# Mutating a nanobody against a Clan AA aspartic protease

A tryptophan on a beta strand is the landmark of this site on the target, a Clan AA aspartic protease from Planctomycetales. Tyrosines, prolines and charged residues make up much of the surrounding surface.

Target sequence: MIGYVDEKLRALVPIRIASPGSYSFQPCWAWVDTAFNGTVVLPRSIAESLQLPMESSADAVLADGTIVAMETFRCQIEWLGGTYETQIVTNEGEYPLLGTMLLSGKCLTIDCVSRNVSIR

Starting nanobody (VHH): QVQLVESGGGLVQPGGSLRLSCAASGFTFSDYRMSWVRQAPGEGFEWVSSISTSGTVHDGDSAKGRFTTSRDDAKNTLYLQMSNLQPEDTGVYYCATGPTPDGQKSIQSWGQGTQVTVSS

Co-folded model of the target and the binder:
Amino acid sequence: MIGYVDEKLRALVPIRIASPGSYSFQPCWAWVDTAFNGTVVLPRSIAESLQLPMESSADAVLADGTIVAMETFRCQIEWLGGTYETQIVTNEGEYPLLGTMLLSGKCLTIDCVSRNVSIR
Amino acid sequence: QVQLVESGGGLVQPGGSLRLSCAASGFTFSDYRMSWVRQAPGEGFEWVSSISTSGTVHDGDSAKGRFTTSRDDAKNTLYLQMSNLQPEDTGVYYCATGPTPDGQKSIQSWGQGTQVTVSS
């Protein structure tokens, strides 16, 4: 799978997202975030549009060490020809964030000259 | 409501040419980077090309030397001129908005795709 680098130097790659048990996947751009160690963080708007089932609260540790309870949701993610059932949290961003769990065993190349993103 | 509608796909012989169009409505087309993405049967997404709001094109490996991406902001239309098509170019071709330069309020939008089949 190959993506591109935009004018703000964001590495964008395409994924698909569906609710659990659905075969109706919605394509979207995801922003590669190597500082995020999970699978995906979804914008709330996407989670709501897909009516993702809320799982339960999970504790999260903020940058200042504060522990908060965060709502989690279940979804399916199609990535690099594979499909993953996963638990995610939401944010208020425009793009899903794609985390390092989906990069495991892969070589990520972000070329800011050619503006290519590749994974092998 | 935001819509992207691809057209111009079809059956073509190896070495042939096709011109794909993506008609956009429901948003300010000239504010968005636009992209072509394709998917072969049983494969993940492959980024084909992107074109900035200023008309600067970045091509993926599959597009270099064979495909030309352009936009007509007066007609709210994105184009992909494909030449020297090969069986490996077979797939569904999607047009998609990229992020806005400021990233504040843009809604990701993807078309339903147009089928390109390259076969003798």

Every structure and every verdict on binding here comes from computation, not from experiment. Residues are numbered sequentially along each chain, without an antibody numbering scheme, and all mutations are in the binder.

## S106G

What happens when S106 in CDR3 loses its side chain?

Result: The ranking is about the same. Serine hydrogen-bonds to target E94, whereas glycine only grazes it, so that bond seems to count for little. S106 stays.

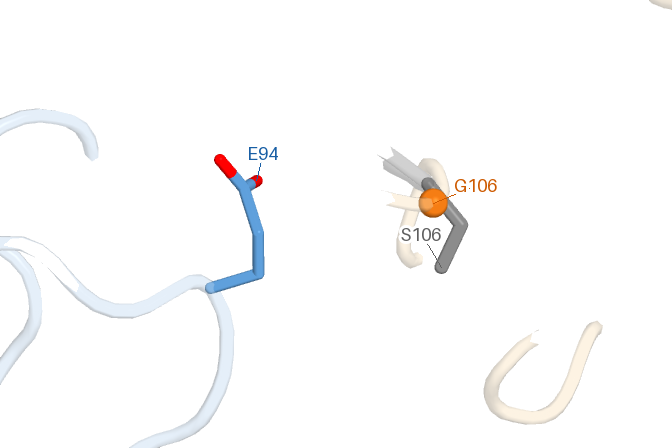
S106G beside target E94, with the old side chain in gray, the new one in orange and target residues in blue. Each close-up shows one of several predicted models, with close polar atoms joined by dashes; only those that persist from model to model count as bonds in the text.

## D102E

Does a longer acid at CDR3 position 102 matter?

Result: D102E leaves the ranking essentially unchanged. Either acid makes only glancing contact with target K8, and the starting design remains the best so far.

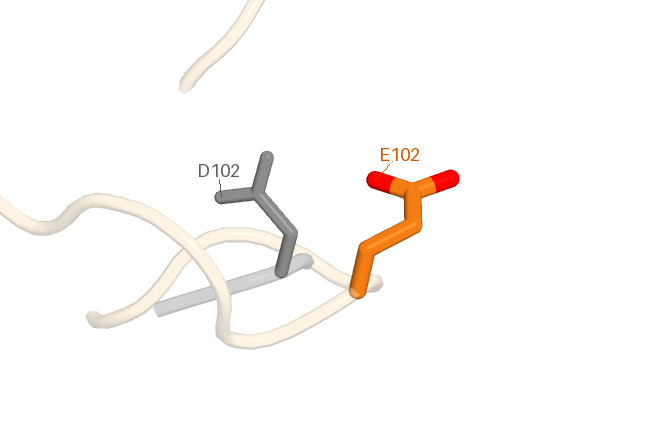
D102E, with the old binder laid onto the new pose and no target residue near enough to draw.

## R33E

How does a charge reversal in CDR1 fare?

Result: R33E ranks higher and is carried forward. Arginine rests against target Y4 and forms a salt bridge with target E7. Glutamate still touches E7, but brings like charges together, and binder P99 loses contact with target Y95. These contacts do not explain the predicted gain.

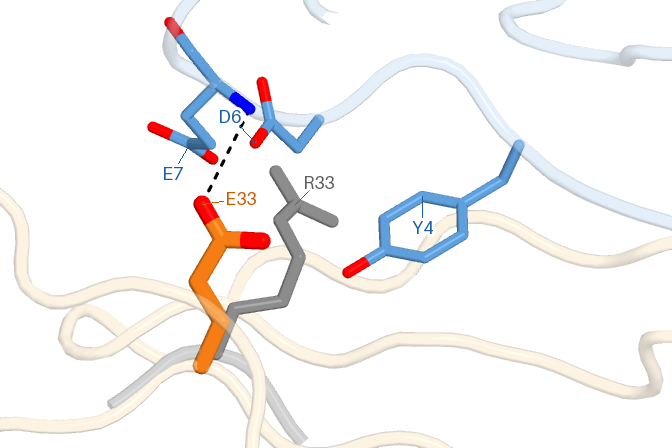
R33E with target Y4, D6 and E7.

## G98Q

What does glutamine do in place of G98 in CDR3?

Result: G98Q is a predicted loss. Glycine scarcely reaches target Y4 and Y95, while glutamine lies against target Y4 and W29 and hydrogen-bonds to both. Nearby, binder P99 trades target D6 for Y95, and binder Q108 loses Y95. The new bonds may not repay the cost of stripping water from the amide.

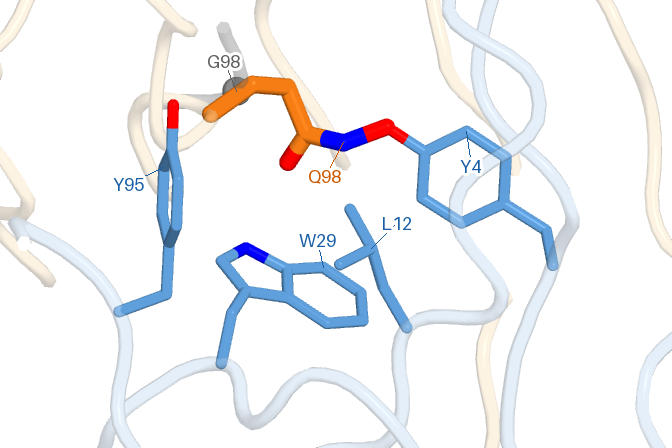
G98Q among target Y4, L12, W29 and Y95.

## S50L

How does leucine compare with serine at CDR2 position 50?

Result: S50L ranks far lower. Both side chains touch target Y4, so the extra bulk finds no new partner, although binder P99 regains target Y95. The space beside Y4 may fit only a small residue.

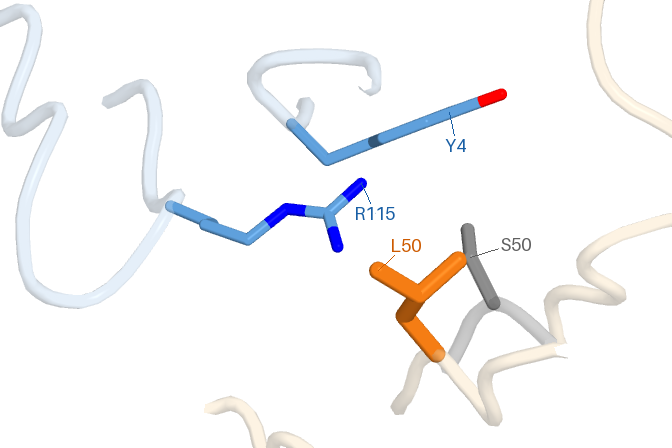
S50L with target Y4 and R115.

## G98Y

What if position 98 carries an aromatic ring?

Result: G98Y brings a large predicted loss. Unlike glycine, tyrosine contacts target R10, L12, W29, Y95 and P96, and hydrogen-bonds to the P96 backbone. Neighboring CDR3 contacts shift as they do with glutamine. The ring may be too bulky to sit comfortably, however many residues it touches.

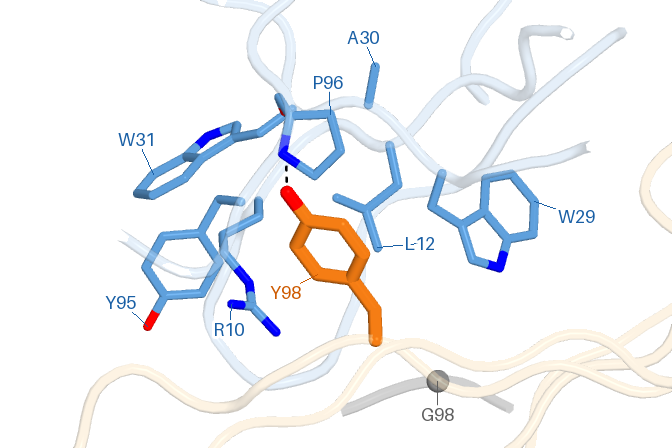
G98Y with target residues including R10, L12, W29, Y95 and P96.

## S35I

What follows when S35 in CDR1 becomes isoleucine?

Result: The mutation is predicted to impair binding. Serine only brushes target Y4 and W29, whereas isoleucine presses against both. A branched side chain may crowd these rings, or the hydroxyl may be missed.

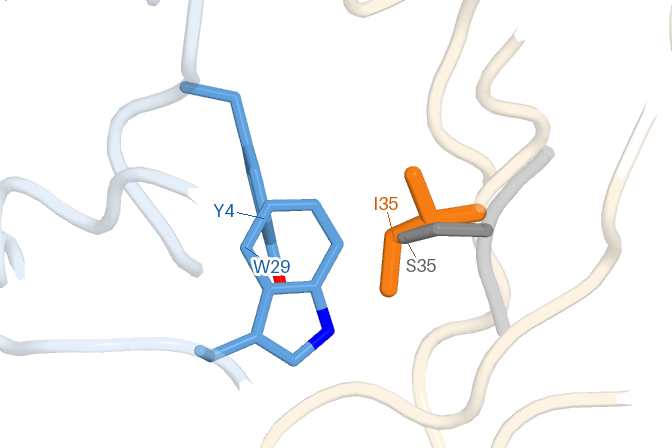
S35I with target Y4 and W29.

## G98I

How does isoleucine fare at position 98?

Result: G98I is a predicted gain and joins R33E in the best design so far. Where glycine offers almost nothing, isoleucine nestles against target Y4, D6, L12 and W29. Binder H58 also gains target Y4, while binder P99 and Q108 shift as in the other mutants at 98. This largely hydrophobic patch seems to suit a side chain less polar than glutamine and smaller than tyrosine.

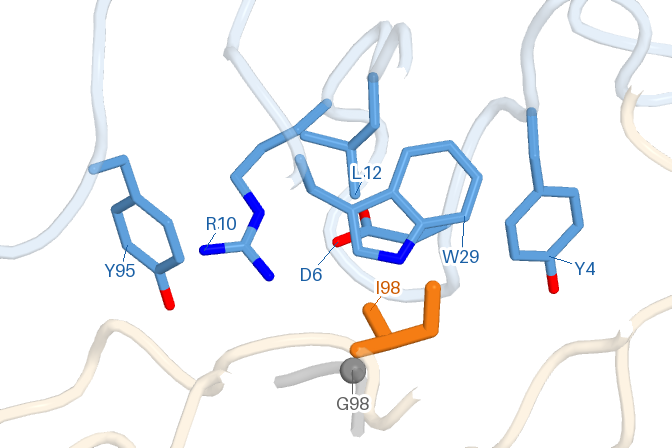
G98I among target Y4, D6, R10, L12, W29 and Y95.

## S106P

Does a rigid proline at position 106 make a difference?

Result: S106P ranks about level with the best design so far and is not kept. Serine and proline both lie against target E94. Together with the glycine mutant, this suggests a tolerant position.

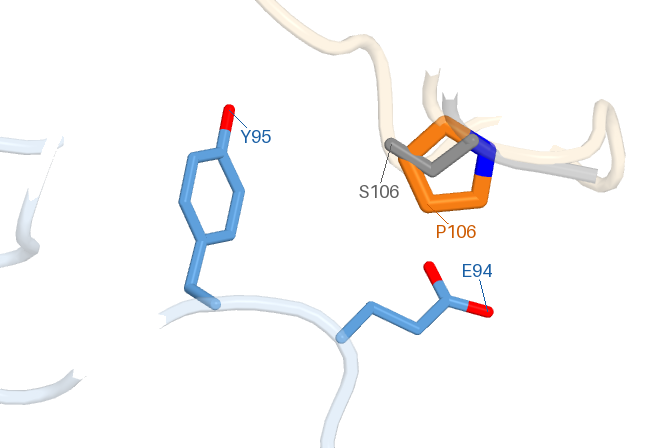
S106P with target E94 and Y95.

## Q108N

What comes of shortening the amide at CDR3 position 108?

Result: Q108N makes no appreciable difference to the ranking, and glutamine stays. Asparagine preserves the contacts with target C28 and W29, including the hydrogen bond to the W29 backbone. New hydrogen bonds from binder S35 to target W29 and from the binder S106 backbone to target E94 bring no evident benefit.

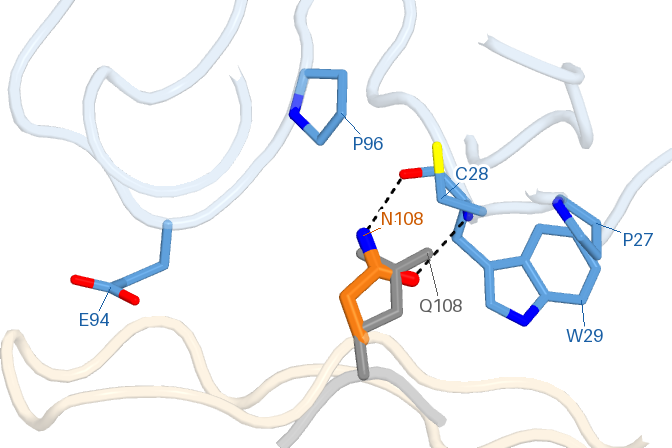
Q108N with target P27, C28, W29, E94 and P96.

## D102E with E33 and I98

How does D102E behave now that the binder carries E33 and I98?

Result: The ranking again holds steady, so D102 stays. Aspartate has no lasting target contact, and glutamate merely skims target K8, E94 and Y95. Binder W47 loses its backbone hydrogen bond with target M1, at no apparent net cost.

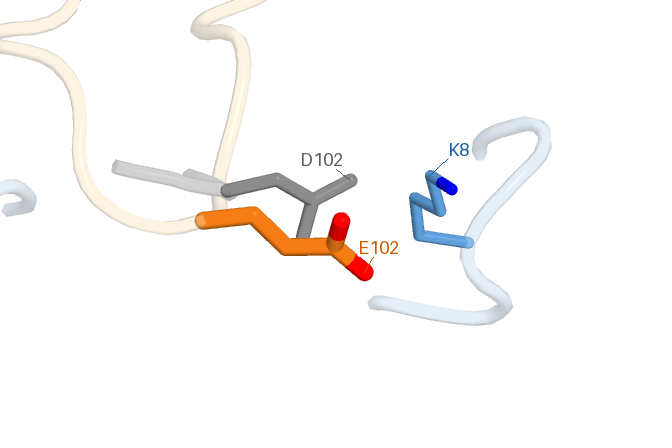
D102E with target K8.

## H58Q

What if glutamine replaces the histidine ring in CDR2?

Result: H58Q ranks lower. Histidine touches target Y4 and R115, but glutamine keeps only R115. Binder E33 also loses Y4, and binder W47 loses target R115 and N116 while gaining packing with M1. The flat ring may help hold this cluster together.

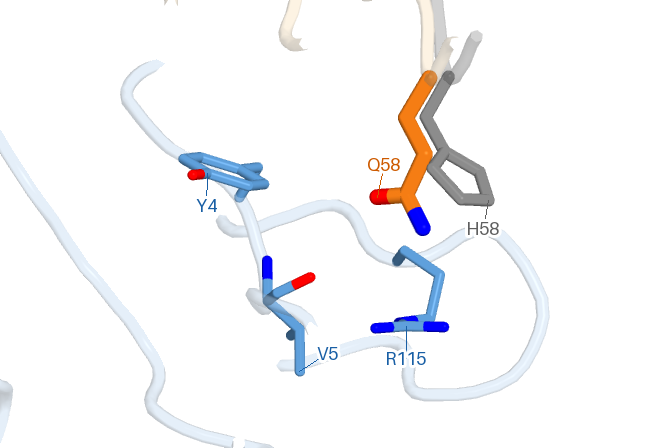
H58Q with target Y4, V5 and R115.

## Q108R

What does a long, positive side chain do at position 108?

Result: Q108R is predicted to impair binding. Arginine reaches target I46 and E94, forming a salt bridge with E94 and a hydrogen bond to its backbone. It gives up glutamine's hold on target C28 and W29, and binder T97 loses its backbone hydrogen bond to W29. The strand contacts, which asparagine preserves, seem worth more than the charge pair.

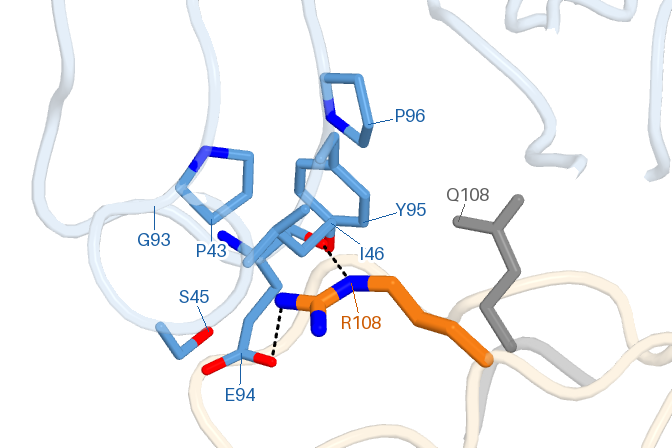
Q108R with target residues including I46, E94, Y95 and P96.

## E33R

What happens if arginine returns to position 33 with I98 present?

Result: E33R ranks far lower. Glutamate now lies against target Y4 and hydrogen-bonds to it, despite the nearby target acids D6 and E7. Arginine instead forms a salt bridge with D6 and touches E7, while binder W47 loses target R115 and its backbone bond with target M1. Bonding to Y4 may matter more than matching charges.

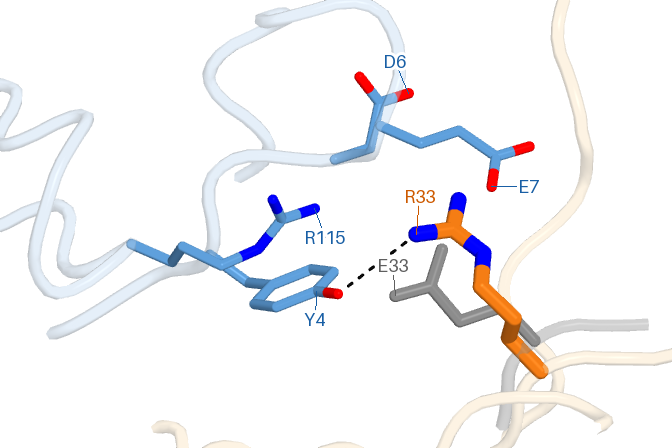
E33R with target Y4, D6, E7 and R115.

## E33F

How does an uncharged ring fare at position 33?

Result: The predicted loss for E33F is large. Phenylalanine touches target E7 but gives up glutamate's packing and hydrogen bond with target Y4, and binder I98 loses target D6. Removing the like charge does not compensate, which again suggests a need for a hydrogen-bond acceptor facing Y4.

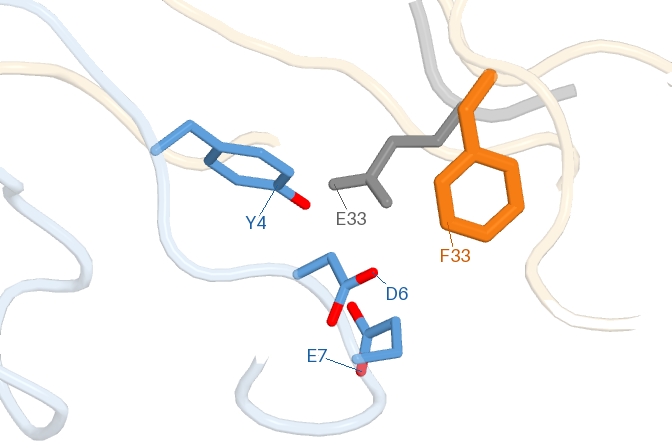
E33F with target Y4, D6 and E7.

## P99L

What is the effect of exchanging P99 in CDR3 for leucine?

Result: P99L is predicted to impair binding severely. Proline sits against target W29 and Y95, with backbone hydrogen bonds to target R10 and Y95. Leucine keeps no stable contact with the target. Proline's ring probably holds the loop in the shape those interactions require.

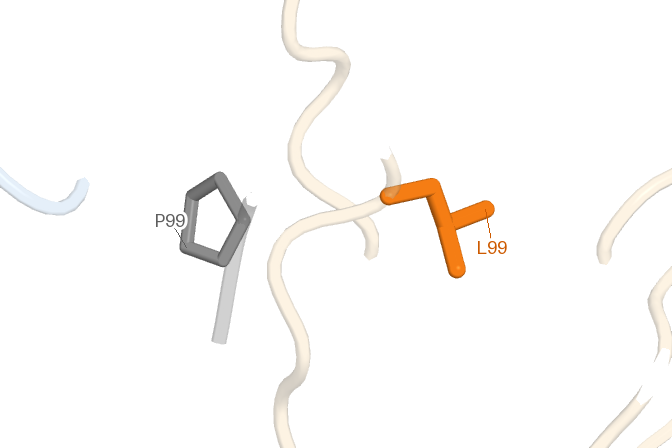
P99L, with the old binder laid onto the new pose and no target residue within drawing range.

## S35G

What if position 35 has no side chain at all?

Result: S35G ranks much lower. Serine's faint contact with target W29 disappears, and binder W47 loses target R115 and N116 along with its backbone bond to target M1. Since isoleucine also ranks lower, serine may support the local structure without crowding it.

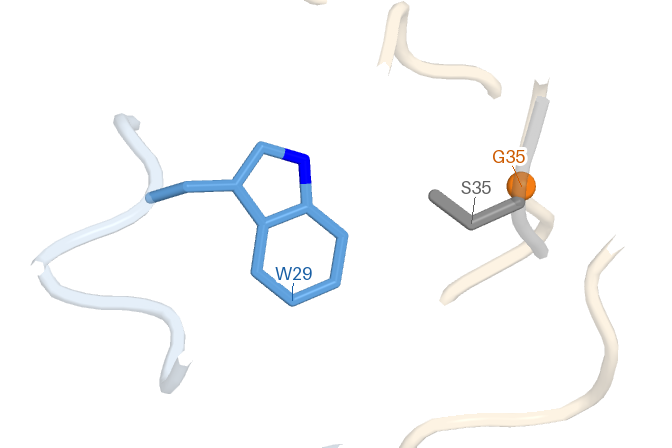
S35G with target W29.

## S50R

How does the design respond to arginine at position 50?

Result: S50R is a large predicted loss. Serine rests against target Y4, but the mutant cannot be placed reliably, so its contacts are unknown. Crowding would be consistent with the leucine result.

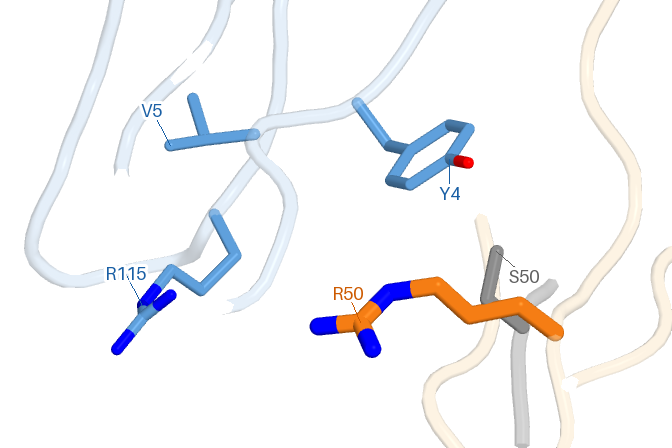
S50R with target Y4, V5 and R115.

## S50I

What does isoleucine do at the same position?

Result: S50I ranks far below the best design so far. Like serine, isoleucine touches target Y4, but binder E33, W47 and S52 lose their packing with target Y4, R115 and E7 respectively. Every larger residue tried here ranks far lower, suggesting that space is tight.

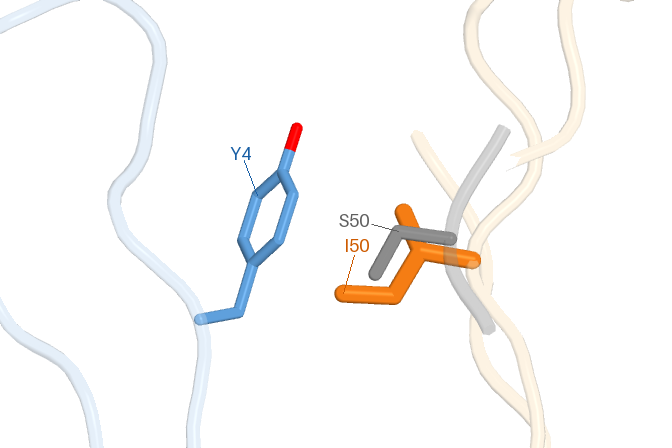
S50I with target Y4.

## What this target wants from a binder

The best design overall carries R33E and G98I. It ranks far higher than the start, and its interface is predicted with confidence.

Final sequence: QVQLVESGGGLVQPGGSLRLSCAASGFTFSDYEMSWVRQAPGEGFEWVSSISTSGTVHDGDSAKGRFTTSRDDAKNTLYLQMSNLQPEDTGVYYCATIPTPDGQKSIQSWGQGTQVTVSS

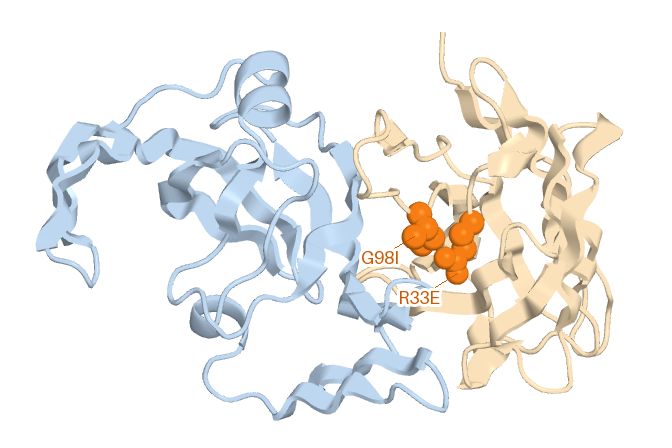
The whole final complex, with the target in pale blue, the binder in pale orange and the side chains changed by R33E and G98I as orange spheres.

The predictions favor a binder that surrounds target Y4 and W29. On the binder, that means a medium-sized hydrophobic side chain at 98 touching both rings, glutamate at 33 to hydrogen-bond with Y4, and histidine at 58 beside it. They also favor proline at 99 and an amide at 108, glutamine or asparagine, that reaches the W29 backbone.

The binder's framework supplies much of the remaining modelled interface, though no mutant tests it. V37, F45 and W110 cover the target surface around P14, P27 and W29, while binder Q39 and Y94 hydrogen-bond to target R16 and binder W47 lies against target Y4, R115 and N116.

The predictions favor keeping serine at binder positions 35 and 50, and are indifferent to the mutations tried at 102 and 106. They argue against added bulk at 35 or 50, glycine at 35, glutamine or tyrosine at 98, and arginines that gain a salt bridge at the expense of contact with target Y4 or W29.